Client: What makes this site awkward for a binder is its mixture. Oily and aromatic side chains sit beside carboxylates, an amide-rich loop and stretches of exposed backbone, so one surface has to bury grease and satisfy polar groups at once. The target is a DUF6593 domain-containing protein from the fungus Phanerochaete, and the binder is a nanobody.

Target sequence: MDLIMSHSDPLKTELSTPDGRVLYSVSTPFKLSNCTTKILKYTPNDGVPEPSGSMQEVARINWHSIHPTRIIYNGQIMEVDKFLPRAGRFTDSRTFVGPDGRTYKWELSRAWHLDVDGEQPTTVVKYHYDNIFTRKKARLEVDASALDILDLIVVTWIYMEKTLRDTIAAASAA

Starting nanobody: EVQLVESGGGVVQPGGSLRLSCVASRIIVGLRIMAWYRQTPGNQRDWLATIMTSGSTRYADSVKGRFTVSRDNAKNTVYLQMNSLRPEDTALYYCRDWPFGYWGQGTLVTVSS

Modelled complex:
Amino acid sequence: MDLIMSHSDPLKTELSTPDGRVLYSVSTPFKLSNCTTKILKYTPNDGVPEPSGSMQEVARINWHSIHPTRIIYNGQIMEVDKFLPRAGRFTDSRTFVGPDGRTYKWELSRAWHLDVDGEQPTTVVKYHYDNIFTRKKARLEVDASALDILDLIVVTWIYMEKTLRDTIAAASAA
Amino acid sequence: EVQLVESGGGVVQPGGSLRLSCVASRIIVGLRIMAWYRQTPGNQRDWLATIMTSGSTRYADSVKGRFTVSRDNAKNTVYLQMNSLRPEDTALYYCRDWPFGYWGQGTLVTVSS
């Protein structure tokens, strides 16, 4: 399944199914410090057509300059360094243990992709940047085997992508 | 404070069956990802089964086809049905509110001839 982004900014975008239905709304109101990104999921009422359903917050990210960044997921506070630790001292890759007991790893090639632990890792998510020459929008490509953790994929990808873009921006300003 | 109380453990012969219960307080189990683990002496806790908020289930290979996780939202309870029990299933069994729920005291399952 593809989740198609309305905007390339991971902090301010909508993620839509291929048939054009908005599934997630991501917003980050401007603040000088301690910004919060909210991830809302559109949940249609049973038997009621969109857009009369409701947006429910499934996650948020509390970005901090002086405290550890935290992800709030289903009302549970997850410190990023505890839930999503770096895979090693010299890598930006991060891992988490999913609700299925498997280890998932965000790896960077041309873009972030999510691999599942094993002797031969299996890729279950790929991020694709937009392509202005083909007019293709950015998207998260999610394998059917990972759809049960889609909310978690979205929130962790936002963390990984913002962190990467901040690193690139800092390097460009030097 | 979230409390999870496991029960239903006991002594059973190989090939037998047990159903474990996990009664929750201060959370609604139907709105959480609930998981079962077991621990043998000297080993880490092993993940066994998970029920997602959607109701979909996942199982470790060691228990697939023998164990079934379910829930009863009216009773705020999660169940683990264990069939075709083997001596290696002898362990202390825990439920958990994934990912950072508290560990309770668990319920002991002993499978012996």

Consultant: Two cautions first. The structures and the binding outcomes discussed here are all computed; none has been measured. Numbers run sequentially along each chain, so both proteins have a P99, and I'll say which I mean. On the target, Y73, M78, F83 and L152 supply the grease, N74 and Q76 the amides, and D100 and D148 the acids. The target's P99 lies among them. The nanobody meets this surface with all three CDRs and framework residue W47.

Client: Start with W98 in CDR3. The candidate is W98K.

Consultant: It is predicted to bind much more weakly, so the parent stays as it is. W98 lies against the target's Y73, F83, G98, P99 and L152, and also hydrogen-bonds to the backbone of G98 through its side chain and to Q76 through its own backbone. The model gives K98 no dependable placement, so there are no new contacts to compare. Presumably a charged chain is a poor tenant for an aromatic, oily pocket.

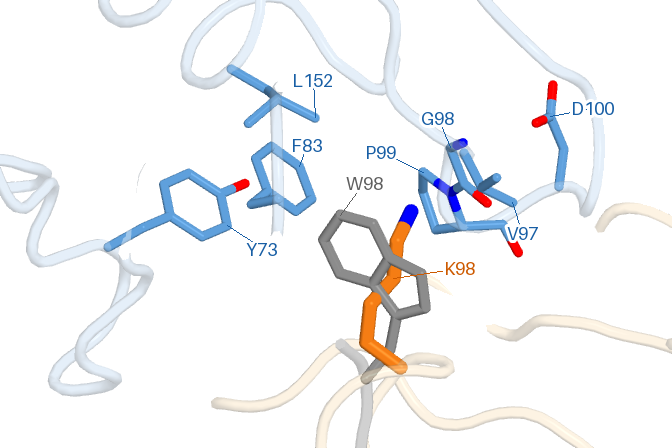
W98K laid onto the parent's pose, old side chain gray, new one orange and target residues blue: Y73, F83, V97, G98, P99, D100 and L152. Only one of the repeated predictions is pictured each time, with dashes for its possible hydrogen bonds; a bond that most other predictions lack is treated as absent in the text.

Client: In CDR2, what about M52E?

Consultant: Predicted affinity is lower, and the change is dropped. In the parent, M52 touches the target's P99 and D148. The position of E52 is not predicted with confidence, but the likely problem is charge: a glutamate brings a second negative group towards D148.

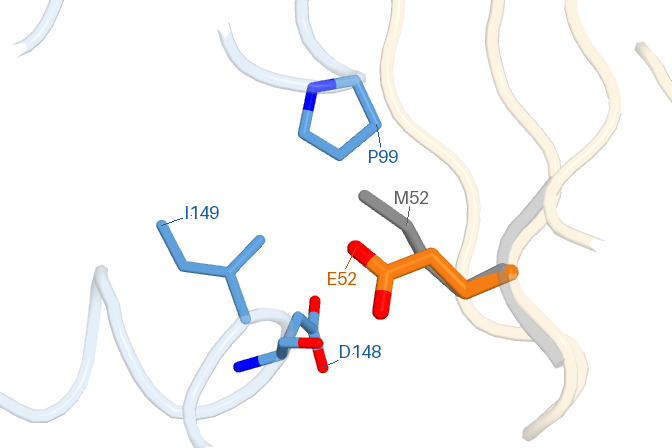
M52E laid onto the parent's pose, with target residues P99, D148 and I149.

Client: Back to position 98, this time with a small side chain: W98S.

Consultant: This too is predicted to be strongly deleterious, and the parent keeps its tryptophan. The contacts at stake are those described for W98K, and S98 likewise lacks a trustworthy pose. Serine has no charge to blame, so the shared loss is the large aromatic surface, which probably matters in its own right.

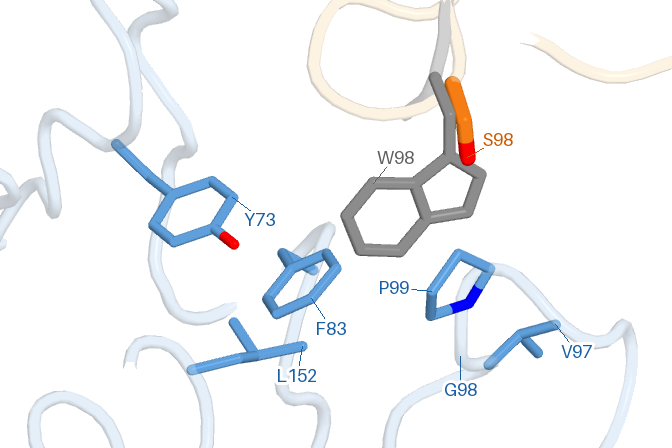
W98S laid onto the parent's pose, with target residues Y73, F83, V97, G98, P99 and L152.

Client: Two residues along CDR3, F100L swaps an aromatic for a smaller aliphatic chain.

Consultant: The candidate is predicted to bind more tightly, and L100 joins the parent. F100 rests on the target's M78 and F83 while its backbone hydrogen-bonds to Q76. L100 keeps the backbone bond and the M78 contact but gives up F83. Nearby, the binder's P99 gains contact with the target's Y73 as W98 loses it. That tally doesn't explain a gain; at most it suggests that an aromatic ring isn't needed here.

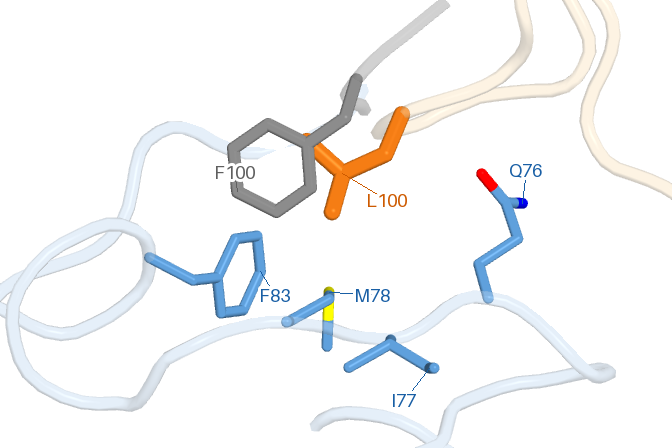
F100L, with target residues Q76, I77, M78 and F83.

Client: T50R, in CDR2, would put a long cation near those acids.

Consultant: Predicted affinity falls a long way, and T50 stays. This threonine packs on the target's P99 and hydrogen-bonds to its backbone. For R50 the model offers no reliable contacts. My inference is that arginine is simply too big for a spot where a small side chain sits close against the target, whatever its charge might offer.

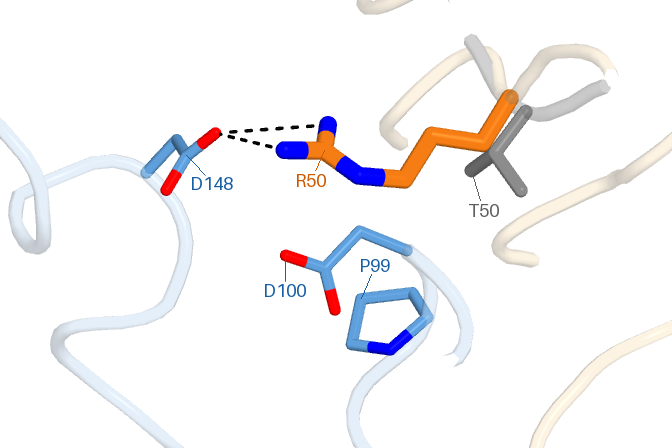
T50R, with target residues P99, D100 and D148.

Client: The binder's own P99, in CDR3, could become a flexible oily residue: P99M.

Consultant: That is predicted to be highly deleterious, so the proline remains. In the current parent it touches the target's Y73 and F83. Methionine is also hydrophobic, yet it gets no settled pose, so greasiness alone seems not to be enough. Proline's rigidity may be part of what counts.

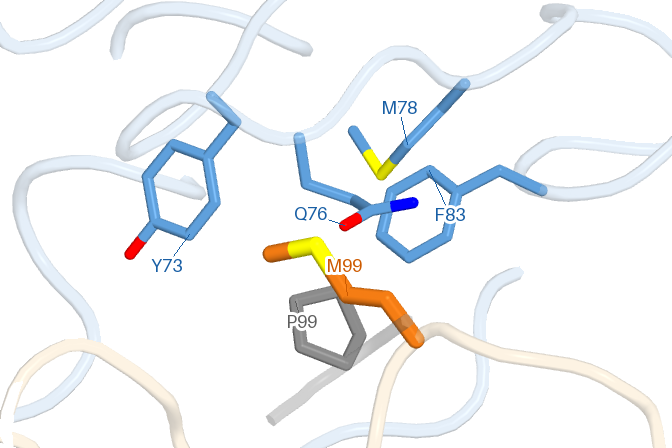
P99M, with target residues Y73, Q76, M78 and F83.

Client: G30 is in CDR1. Does G30R do anything?

Consultant: It is predicted to be neutral, and it isn't carried forward. G30 has no steady contact with the target, and neither does R30. The one recorded difference is elsewhere: the binder's R58 loses its salt bridge with the target's D148. An arginine that finds no partner would be expected to add little.

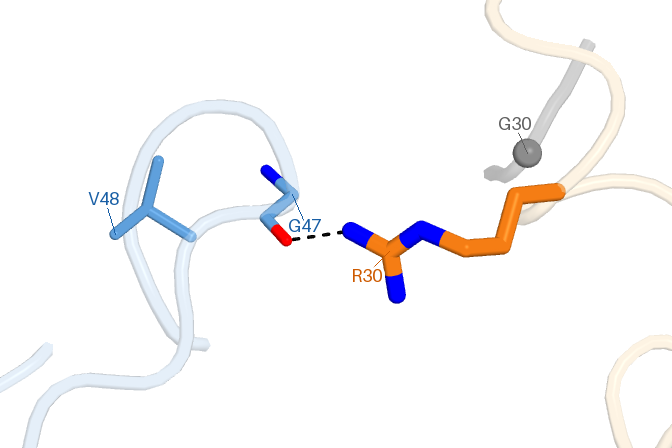
G30R, with target residues G47 and V48.

Client: S56R places an arginine in CDR2 instead.

Consultant: Here predicted affinity rises, and R56 is kept alongside L100. S56 makes only marginal contact with the target's D148, whereas R56 forms a salt bridge with it. R58 gives up its own salt bridge to the same aspartate, so the bond is handed over rather than added. Opposite charges make R56 a natural match for D148, though the handover leaves the size of the benefit partly unexplained.

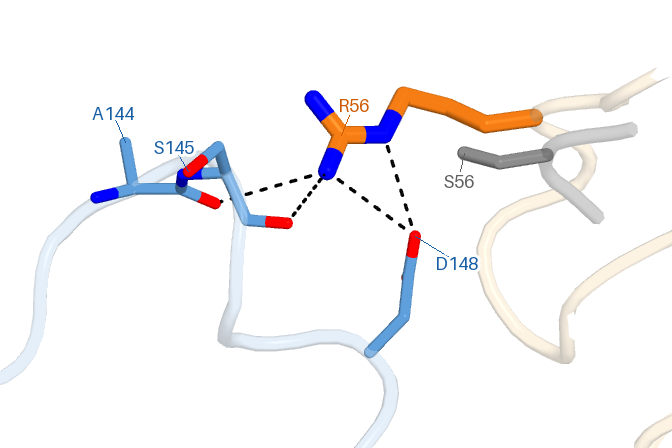
S56R, with target residues A144, S145 and D148.

Client: D97 opens the CDR3 stretch we've been discussing. Try reversing its charge with D97K.

Consultant: The model expects much weaker binding, so the parent keeps D97. The aspartate hydrogen-bonds to the target's Q76 through both backbone and side chain. K97 has only fleeting contact with N74 and Q76. W98 and G101 pick up backbone hydrogen bonds to Q76, while L100 loses its packing there. Lysine's charge probably goes unanswered, since both neighbouring target side chains are neutral amides.

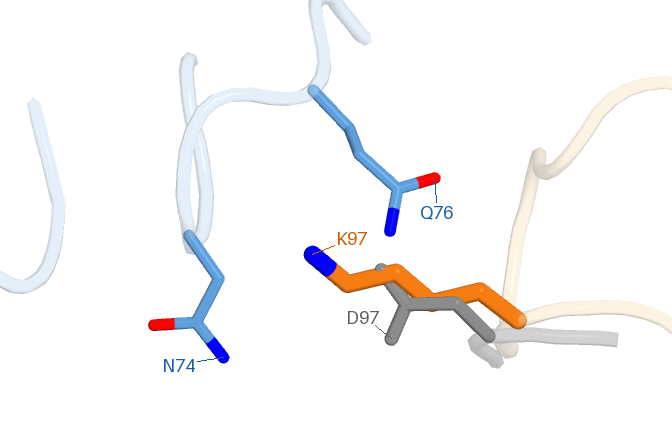
D97K, with target residues N74 and Q76.

Client: I33L, in CDR1, looks about as conservative as a change can be.

Consultant: Yet it is predicted to bind far more weakly, and I33 stays. The isoleucine packs on the target's P99; the leucine has no well-defined placement. The two are equally oily and nearly equal in size, so shape is the likeliest difference, but the contacts can't confirm it.

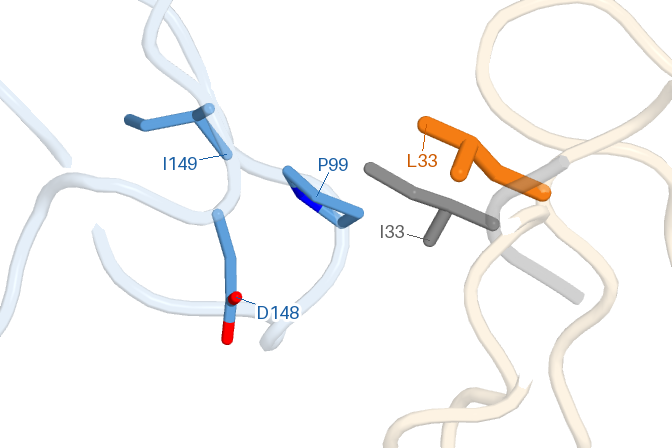
I33L, with target residues P99, D148 and I149.

Client: Return to the binder's P99 with a compact, polar option, P99T.

Consultant: Predicted affinity drops sharply again, and proline is retained. It now lies against the target's Y73, M78 and F83, and T99 is not placed with any certainty. Threonine's hydroxyl is a doubtful fit for such oily company. Since methionine fares badly too, polarity can't be the whole story.

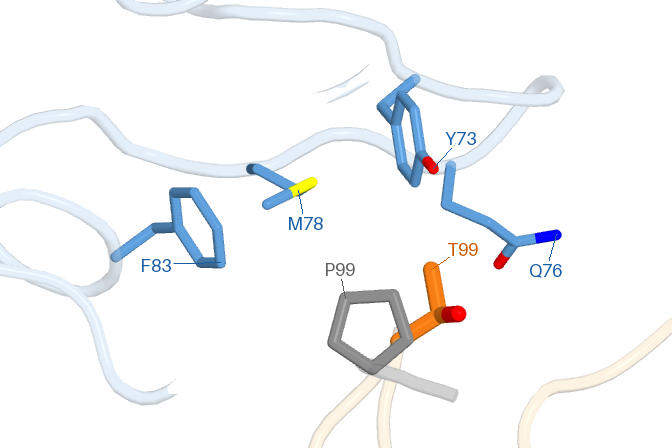
P99T, with target residues Y73, Q76, M78 and F83.

Client: And an aromatic at position 33, I33Y?

Consultant: This candidate is predicted to bind more weakly, so isoleucine holds its place. Y33 still packs on the target's P99 and adds a hydrogen bond to the backbone of D148, while the binder's M52 gains contact with D100. Against that, the binder's P99 loses its packing on F83. The extra bulk may disturb neighbouring contacts, but the list alone doesn't show why the losses outweigh the gains.

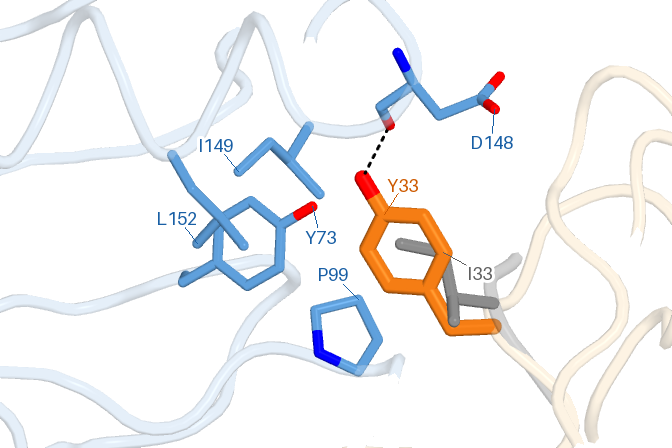
I33Y, with target residues Y73, P99, D148, I149 and L152.

Client: Position 97 could also take an oily residue. What does D97L do?

Consultant: It is predicted to be neutral, and the parent keeps aspartate. L97 swaps the side-chain hydrogen bond to Q76 for packing on that residue, and its backbone bond remains. R32 and I33 gain contacts with the target's N74, but I33 leaves P99, S54 loses a hydrogen bond to D148, and the binder's P99 leaves Y73. Gains and losses seem roughly to cancel.

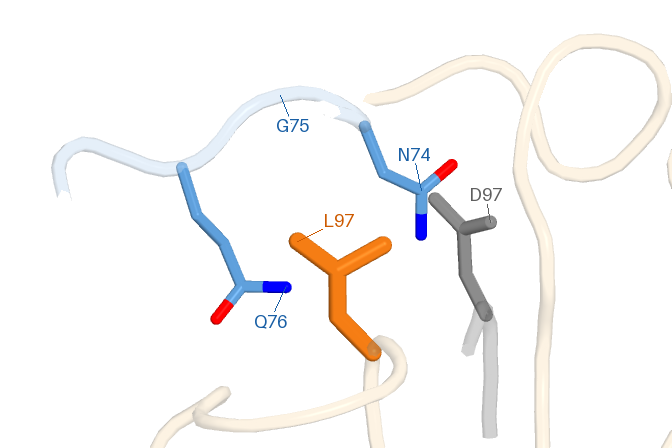
D97L, with target residues N74, G75 and Q76.

Client: R32, in CDR1, sits by the same loop. The candidate is R32Y.

Consultant: It is predicted to be severely deleterious, and R32 is kept. That is surprising, because in the parent R32 only grazes the target's N74 and Q76, and the model cannot place Y32 confidently. Such slight contacts don't account for so large a loss, and I wouldn't build a rule on them.

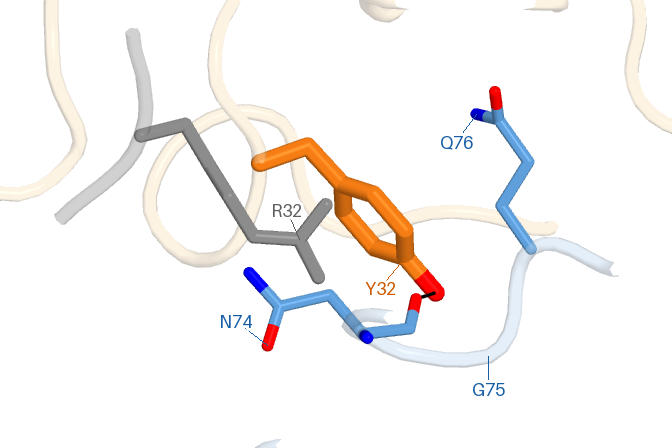
R32Y, with target residues N74, G75 and Q76.

Client: One more polar test of CDR1: I33Q.

Consultant: Much weaker binding is predicted, and the parent is unchanged. I33 packs on the target's P99, and Q33 has no firm pose to set against that. An amide is probably costly to bury where a purely oily side chain sits.

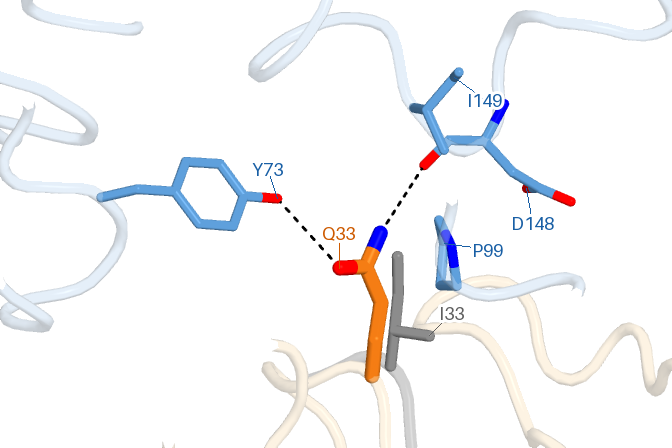
I33Q, with target residues P99, Y73, D148 and I149.

Client: With R56 holding D148, what of R58Y in CDR2?

Consultant: The change is predicted to be beneficial, and Y58 enters the parent with L100 and R56. Before and after, the listed contact is the same: packing on the target's D100. The contacts therefore don't explain the improvement. R58 had already lost its salt bridge to D148, so its charge was perhaps no longer earning much.

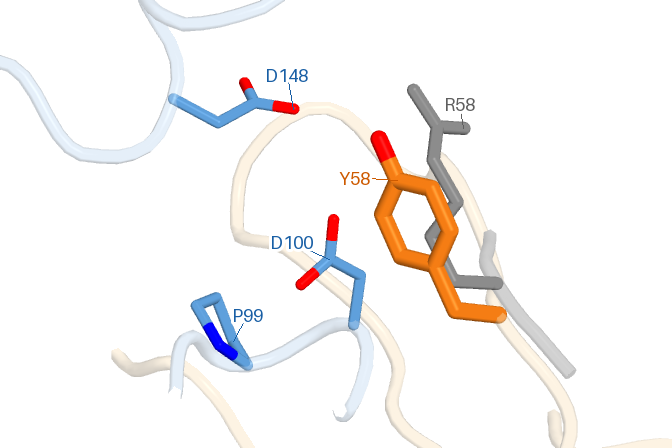
R58Y, with target residues P99, D100 and D148.

Client: Does D97L behave any differently now that Y58 is in place?

Consultant: Yes: this time predicted affinity is higher, and L97 is adopted. D97's two hydrogen bonds to Q76 give way to packing on it. I33 shifts from the target's P99 to Y73 and N74, adding a backbone hydrogen bond to N74, while M52 and S54 lose contacts with D148. Leucine may suit the oily side of this surface, but the same change was neutral beside R58, so its value appears to depend on its surroundings.

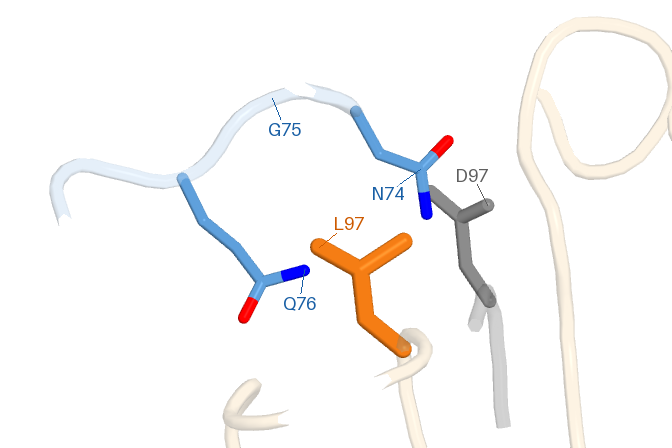
D97L in the parent carrying Y58, with target residues N74, G75 and Q76.

Client: Which design stands as the overall best?

Consultant: The last parent, carrying S56R/R58Y/D97L/F100L, is predicted to bind far more tightly than the starting nanobody. In its modelled complex, Y58 also hydrogen-bonds to D148, beside the R56 salt bridge, and L100 reaches M78, K82 and F83.

Final nanobody: EVQLVESGGGVVQPGGSLRLSCVASRIIVGLRIMAWYRQTPGNQRDWLATIMTSGRTYYADSVKGRFTVSRDNAKNTVYLQMNSLRPEDTALYYCRLWPLGYWGQGTLVTVSS

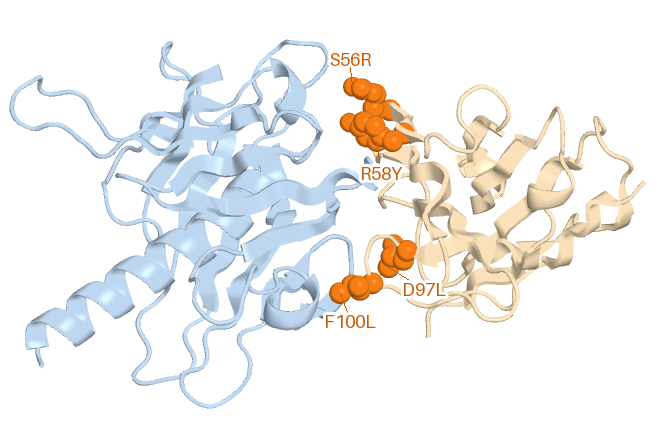
The whole final complex, target pale blue and binder pale orange, with side chains that differ from the start as orange spheres.

Client: So what does this target want from a binder?

Consultant: The predictions favor an oily CDR3 core. Keep tryptophan at 98, where neither a cation nor a small polar residue is tolerated, and proline at 99, where both methionine and threonine fail. Leucine is preferred to phenylalanine at 100. At 97, avoid lysine; leucine is at least as good as aspartate, and better only once Y58 is present.

Around the target's P99, they favor isoleucine at 33 over leucine, tyrosine or glutamine, and a small threonine at 50 rather than arginine. Methionine at 52 is preferred to glutamate, which would face the acidic D148. That aspartate is better answered by arginine at 56, with tyrosine at 58. R32 is best left alone, for reasons the contacts don't reveal, and position 30 hardly matters if arginine is any guide. Positive charge, in short, is predicted to help opposite D148, not wherever it happens to fit.